# Substitutions in a minibinder against a death-on-curing family protein

The target was a death-on-curing family protein from Caldicellulosiruptor.

Target sequence: MIMLSIEDVLLIAKKLIERFGGTFGIRNKGLLESSLNNAFQTFDGEELYKTDVEKIAVISYSIIRNHPMIDGNKRLGISVLLILCKLNNIILEYTREEAVDLAVRIAEGSIDIEDVVEWIKKHEKK

Starting binder sequence: MFELSDEQIEELFDRGREYFKERGEERKYLELLIELIGYFVFEPDYEKSKEYLLKKWKKIFNN

Folding the sequences together gives this model.
Amino acid sequence: MIMLSIEDVLLIAKKLIERFGGTFGIRNKGLLESSLNNAFQTFDGEELYKTDVEKIAVISYSIIRNHPMIDGNKRLGISVLLILCKLNNIILEYTREEAVDLAVRIAEGSIDIEDVVEWIKKHEKK
Amino acid sequence: MFELSDEQIEELFDRGREYFKERGEERKYLELLIELIGYFVFEPDYEKSKEYLLKKWKKIFNN
């Protein structure tokens, strides 16, 4: 899987804040690190999240739920999802309303990681 | 009226990836992705978003 470094994610967050407003800053660096690393955790020597889609879903979900940045966590989470899909040749078809709705539902706690996986699969162009 | 298909959009991203990779400028590709995806998702005028994406890619490939 083509992955973003923490520096890449911070660049994304900074650019989104500069363009769309808010305060750029890390609220909790450990939560930002775990949001990226949890996608690659193993159980009994096997990755818990085996597909790129699952890993991307975990990362986006974790950024939004863990709230590691001062502002723009919803924007960051959905943007990271879309960028990781693009980098990993997962072609999506969606409206902006659908993307914003996904981020809002994650933040509200009304959906879980499996719902994000299904969202990606539903919008994957084949 | 000029209109981009989904296939044309994907081709532009693929060409952009190869363009910057050939030049050892993969960081610049990431920065462009951030700009275009953010603009496309968060810009309220959808047609302006498509026009901006096209103009940005034309600038890169027609240097």

All structures and changes in binding described here were computed predictions, not measurements.

Trial 1. Three substitutions were made in the binder: D to L at position 6, F to M at position 40 and E to L at position 43. Computed binding stayed about the same. L6 removed a negative charge near the target's E93, M40 and L43 hydrogen-bonded through their backbones to target R96, and L43 rested against target F20. Elsewhere, binder E35 gained a salt bridge to target R19, while binder R27 lost one to target D8. Gains and losses may have cancelled, and the starting design remained the parent sequence.

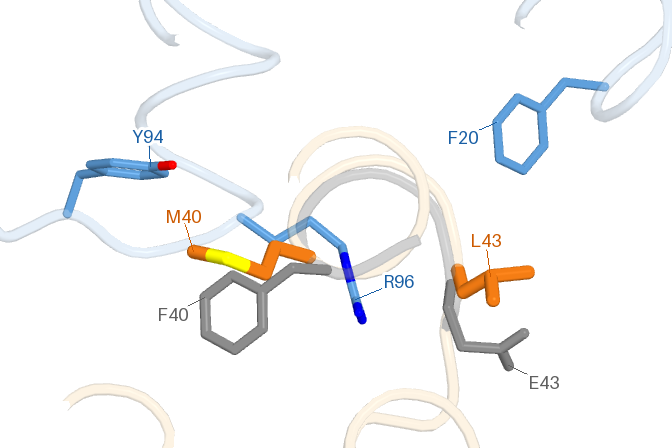
E to L at position 43 and F to M at position 40, with old side chains in gray, new ones in orange and target F20, Y94 and R96 in blue. In every panel, a dashed line is a polar contact in that particular model; the discussion ignores those that don't recur across predictions.

Trial 2. The first helix received E to K at position 7 and E to D at position 10. The variant was predicted to bind worse. E7 had formed a salt bridge with target K125, and E10 had formed another with target K86 while touching I91. The variant could not be placed reliably on the target, but reversing one charge and shortening the other side chain plausibly disturbed both pairings. Neither substitution was kept.

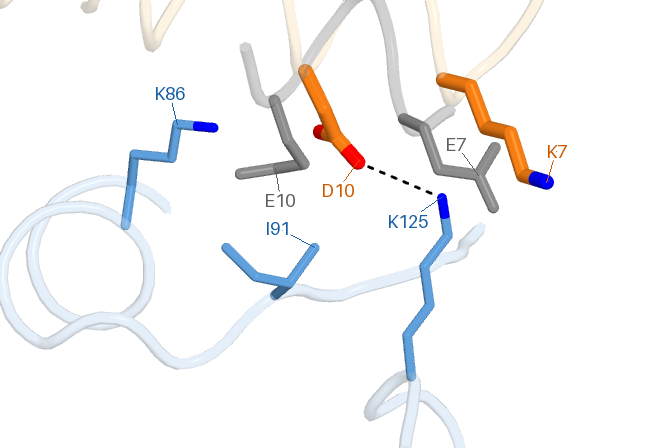
E to D at position 10 and E to K at position 7, with target K86, I91 and K125.

Trial 3. In the second helix, I to D at position 34 was combined with F to W at position 42. Computed binding went down, and the pair was dropped. I34 had lain against target L11, I12 and K15, and F42 against target L16, F20 and R75. The new binding geometry was uncertain. Aspartate is costly to bury among nonpolar groups, and tryptophan may have been too large for the phenylalanine's site, so either could have been responsible.

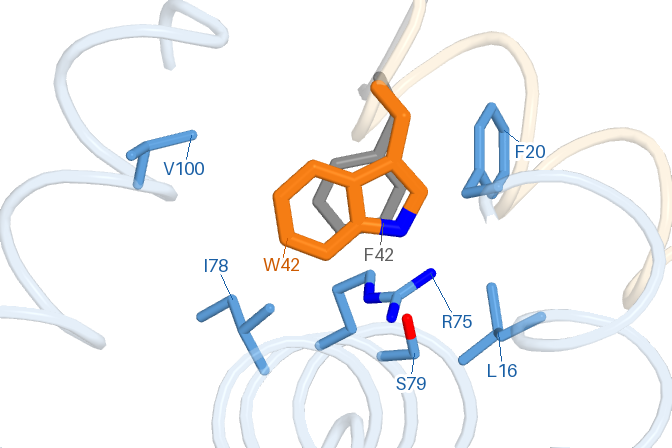
F to W at position 42, overlaid on the earlier pose, with target residues including L16, F20 and R75.

Trial 4. The substitutions were L to Y at position 33, I to M at position 37 and F to W at position 42. This design was predicted to bind worse than the parent sequence, which was retained. L33 had contacted target I83, K86 and L87, with I37 alongside on target L82 and I83. No dependable arrangement emerged for the variant. All three replacements were longer or bulkier, which suggested that hydrophobic character could not make up for a poor fit.

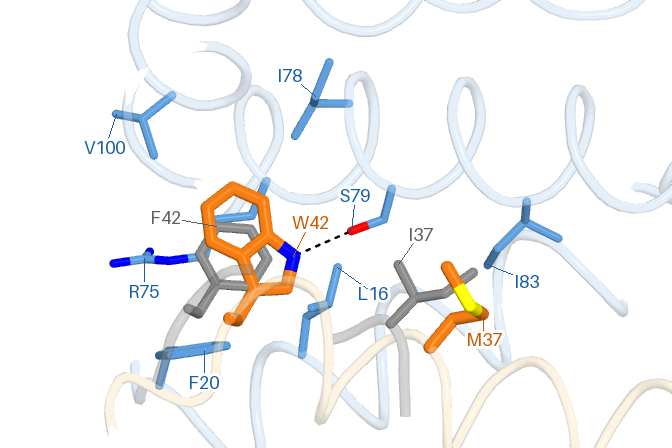
F to W at position 42 and I to M at position 37, with target residues including L16, F20, I78 and I83.

Trial 5. This variant carried E to Y at position 10, I to Q at position 34 and F to G at position 42. Its computed binding fell, and it was set aside. Although its contacts could not be assigned with confidence, each substitution took something away: the charge that had paired with target K86, the nonpolar side chain on target L11 and I12, and the ring on target L16 and F20. Their separate costs were unknown.

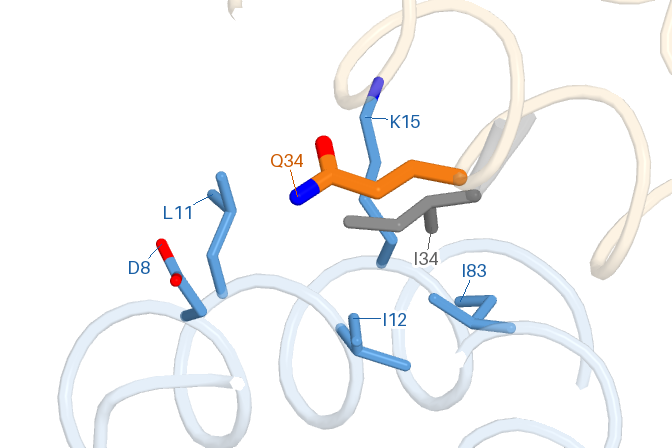
I to Q at position 34, with target D8, L11, I12, K15 and I83.

Trial 6. Y to L at position 39 was tried with F to D at position 42. The result was predicted to bind worse and was not kept. Y39 had leaned on target R19, next to the site occupied by binder F42. The variant had no well-defined position on the target. Aspartate might in principle have paired with target R75, but it was probably a poor replacement for a ring covering target L16 and F20.

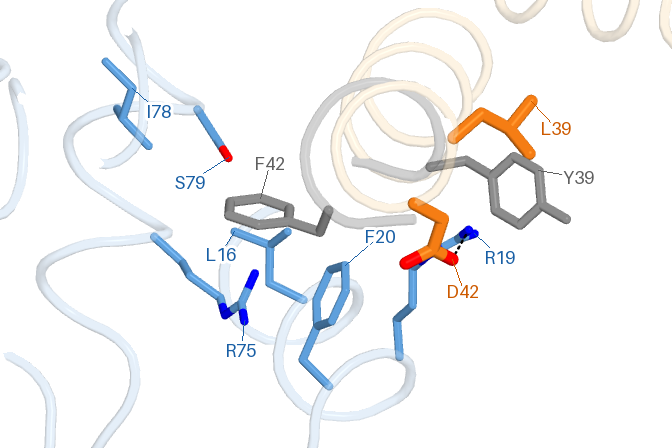
F to D at position 42 and Y to L at position 39, with target residues including L16, R19, F20 and R75.

Trial 7. The binder received D to K at position 6 and E to D at position 35. Computed binding went up, and this became the parent sequence. D6 had sat near the similarly charged target E93, whereas K6 hydrogen-bonded to the backbone of target Y94. Position 35 exchanged a backbone hydrogen bond to target R19 for a salt bridge with target K15. Binder D14 also replaced E10 as the partner of target K86. Better charge matching was a plausible cause, though neither substitution was tested alone.

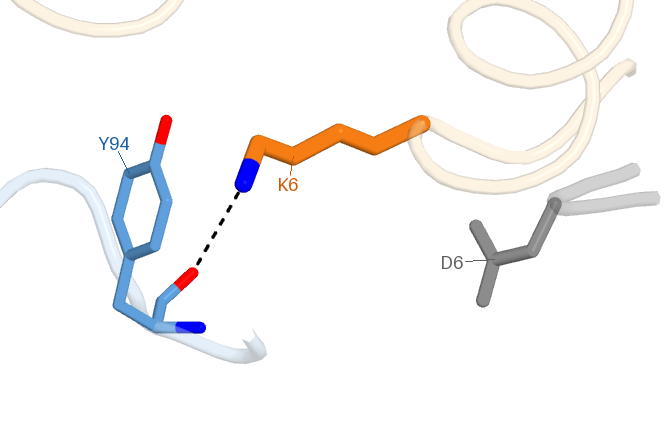
D to K at position 6 beside target Y94, with the old binder overlaid on the new pose.

Trial 8. G to L at position 38 was paired with P to K at position 44. The variant was predicted to bind worse, so the parent sequence stood. G38 had only grazed target L16 and F20, while L38 packed against target K15 and L16. Loop position 44 stayed at the fringe of target R96. Elsewhere, binder K6 lost its hydrogen bond to target Y94, and binder R27 lost contact with target L11. The leucine may have shifted the binder, or losing proline may have loosened the loop.

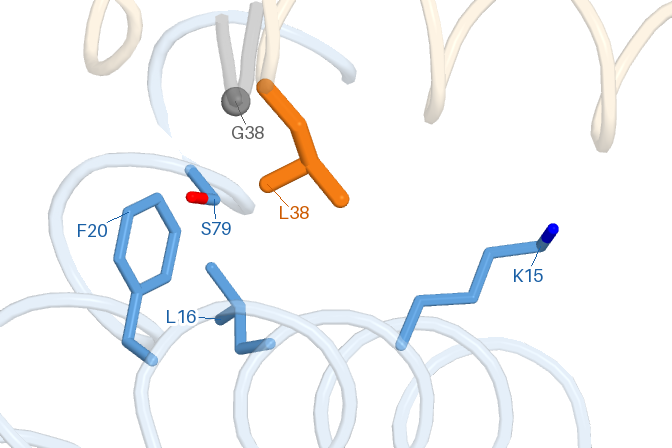
G to L at position 38, with target K15, L16, F20 and S79.

Trial 9. The substitutions were D to H at position 14 and F to Y at position 42. Computed binding dropped sharply, and both were discarded. D14 had supplied the salt bridge to target K86, and F42 had nestled among target L16, F20, R75 and I78. With no reliable model of the new complex, likely explanations were the lost negative charge, a hydroxyl group forced into a largely nonpolar site, or both.

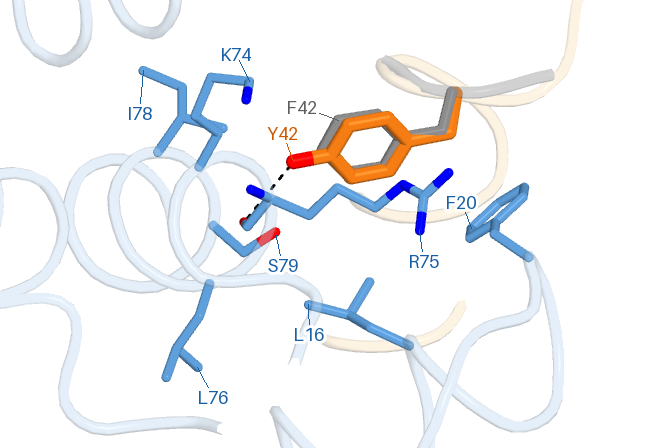
F to Y at position 42, with target residues including L16, F20, R75 and I78.

Trial 10. L to M at position 33 came with two substitutions in the third helix, Y to R at position 46 and L to V at position 53. The design was predicted to bind better and became the parent sequence. M33 touched the same target residues as leucine, I83, K86 and L87, where its flexible chain may have fitted more easily. Binder E10 and F13 regained their contacts with target K86. R46 came to lie against target R96 despite their like charges, and position 53 made no lasting contact before or after. The contacts did not single out a cause.

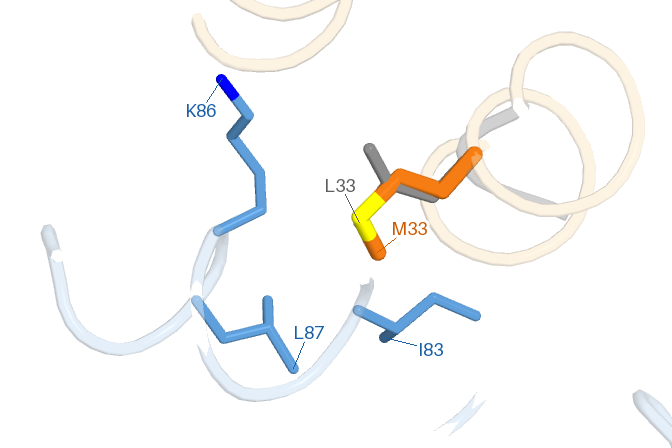
L to M at position 33, with target I83, K86 and L87.

Trial 11. The second helix received I to S at position 37 and V to F at position 41. This variant was predicted to bind far worse and was rejected. I37 had covered target L82 and I83, while V41 had lightly touched target L82, Y94, R96, A99 and V100. The new placement was uncertain. Small, polar serine probably left the hydrophobic patch poorly covered, and phenylalanine may have needed more room than the valine's site offered.

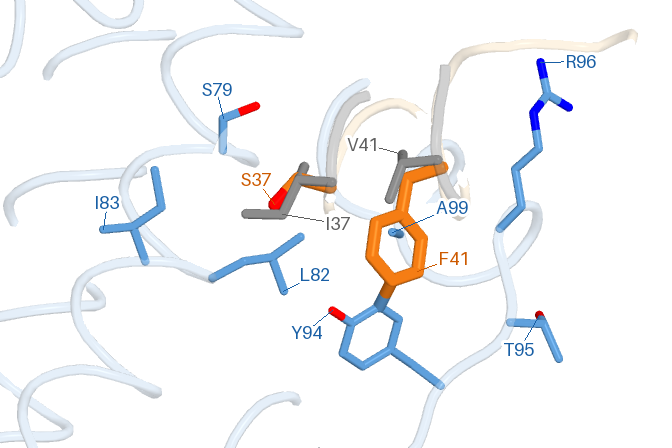
V to F at position 41 and I to S at position 37, with target residues including L82, I83, Y94 and A99.

Trial 12. M to Q at position 1 was combined with F to L at position 40. Computed binding rose, and both passed into the parent sequence. Position 1 had no stable target contact in either form. F40 had packed against target Y94 and made a backbone hydrogen bond to target R96. L40 only brushed those residues, and the backbone of binder V41 now bonded to R96 instead. The smaller side chain may have let the helix end settle differently, but the contacts did not clearly explain the gain.

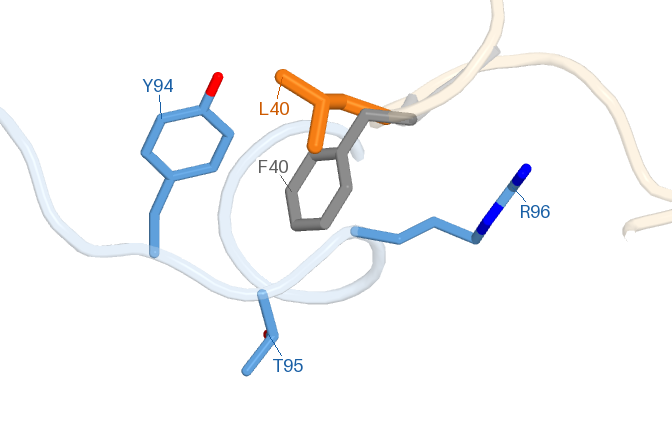
F to L at position 40, with target Y94, T95 and R96.

Trial 13. This variant carried E to Q at position 10 and V to Y at position 41. Computed binding went down steeply, leaving the parent sequence unchanged. Q10 reduced the salt bridge with target K86 to a hydrogen bond. Y41 lay against target L82, Y94 and R96 and hydrogen-bonded to Y94, but gave up the valine's contact with target A99 and its backbone bond to R96. The ring's new contacts apparently did not offset the lost charge, the added bulk or both.

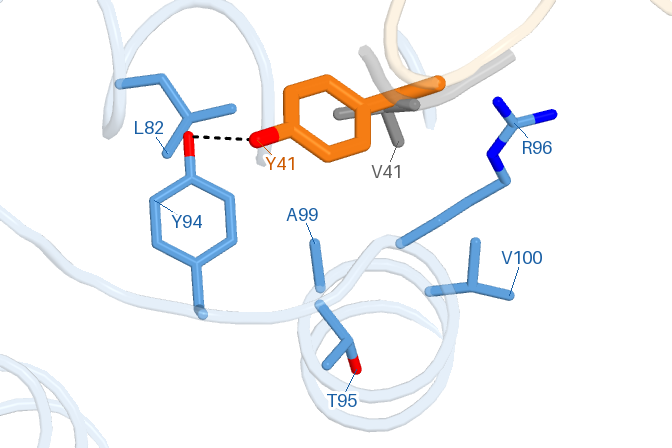
V to Y at position 41, with target residues including L82, Y94, R96 and A99.

Trial 14. I to M at position 37 was tried with Y to R at position 39. The design was predicted to bind much worse and was dropped. I37 had sat against target S79, L82 and I83, and Y39 had been marginally in touch with target R19 and R96. The variant's own contacts could not be trusted. R39 may have been repelled by those two arginines, and methionine may have fitted less well than branched isoleucine, as was also possible in trial 4.

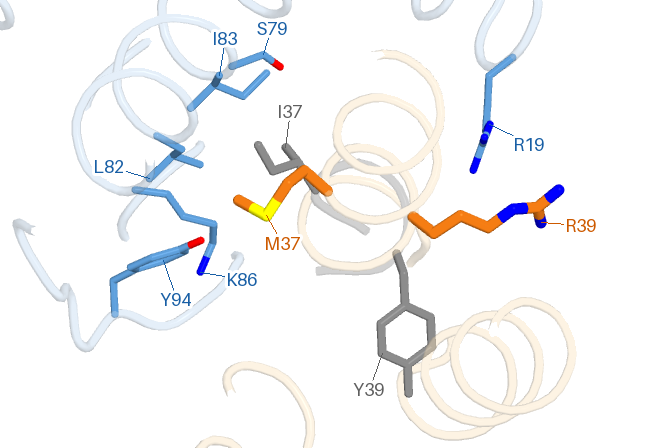
I to M at position 37 and Y to R at position 39, with target residues including R19, S79, L82 and I83.

Trial 15. The substitutions were F to L at position 13 and D to H at position 35. Computed binding fell by a large margin, and neither was kept. L13 preserved the contact with target K86. D35 had by now formed both a salt bridge and a backbone hydrogen bond with target R19, which H35 scarcely reached. Binder Y52 also lost contact with that arginine, and binder E43 lost its backbone bond to target R96. These losses pointed toward position 35, without excluding an effect of position 13.

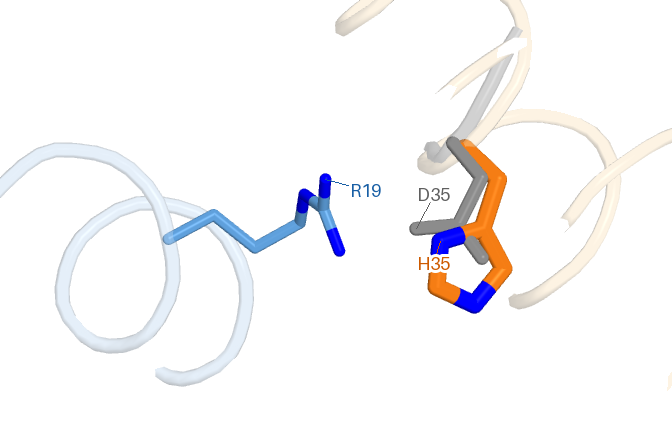
D to H at position 35, with target R19.

Trial 16. The binder received D to K at position 14 and I to V at position 60. It was predicted to bind better, and both substitutions were kept. Neither position had a persistent target contact, in the parent sequence or the variant. Elsewhere, binder R27 gained a salt bridge with target D8, while binder I34 and I37 lost contact with target L16 and S79, respectively. The effect was presumably indirect, and the contacts left it largely unexplained.

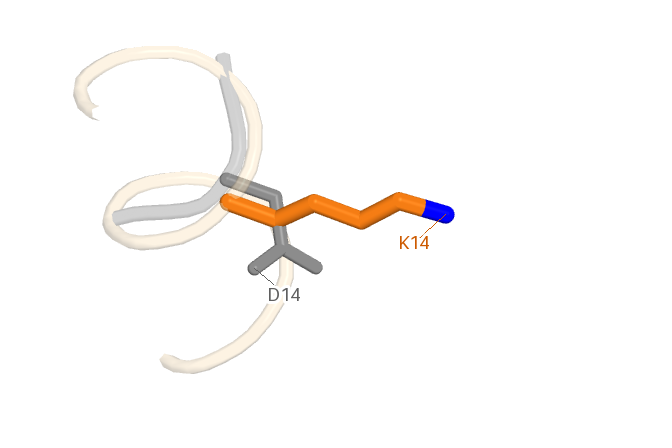
D to K at position 14, with no target residue near enough to be drawn.

The design from trial 16 was the best overall. It was predicted to bind far better than the starting design, with a confidently modelled interface, and it combined the substitutions of trials 7, 10, 12 and 16.

Final binder sequence: QFELSKEQIEELFKRGREYFKERGEERKYLELMIDLIGYLVFEPDREKSKEYVLKKWKKVFNN

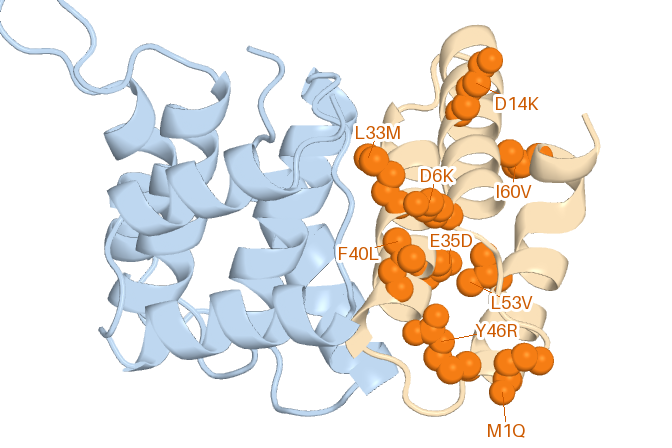
The final complex, with the target in pale blue, the binder in pale orange and side chains that differ from the start as orange spheres.

The predictions favored a binder whose second helix presented a closely fitting nonpolar face. L30 and I34 covered the area around target I12, M33 and I37 covered target L82, I83 and L87, a small V41 met target A99, and F42 sat among target L16, F20, R75 and I78. Every variant that replaced I34, I37, V41 or F42 was predicted to bind worse, although each carried more than one substitution.

Around that face, the predictions favored complementary charges: acidic side chains at binder position 10 for target K86 and at position 35 for target R19, and arginine at position 27 for target D8. Binder E43 also paired with target R19, though an early variant lacking it fared about the same. The changes to avoid, as far as these combined substitutions showed, were polar residues in the nonpolar face, larger side chains at positions 38, 41 and 42, and loss of the negative charge at position 10 or 35.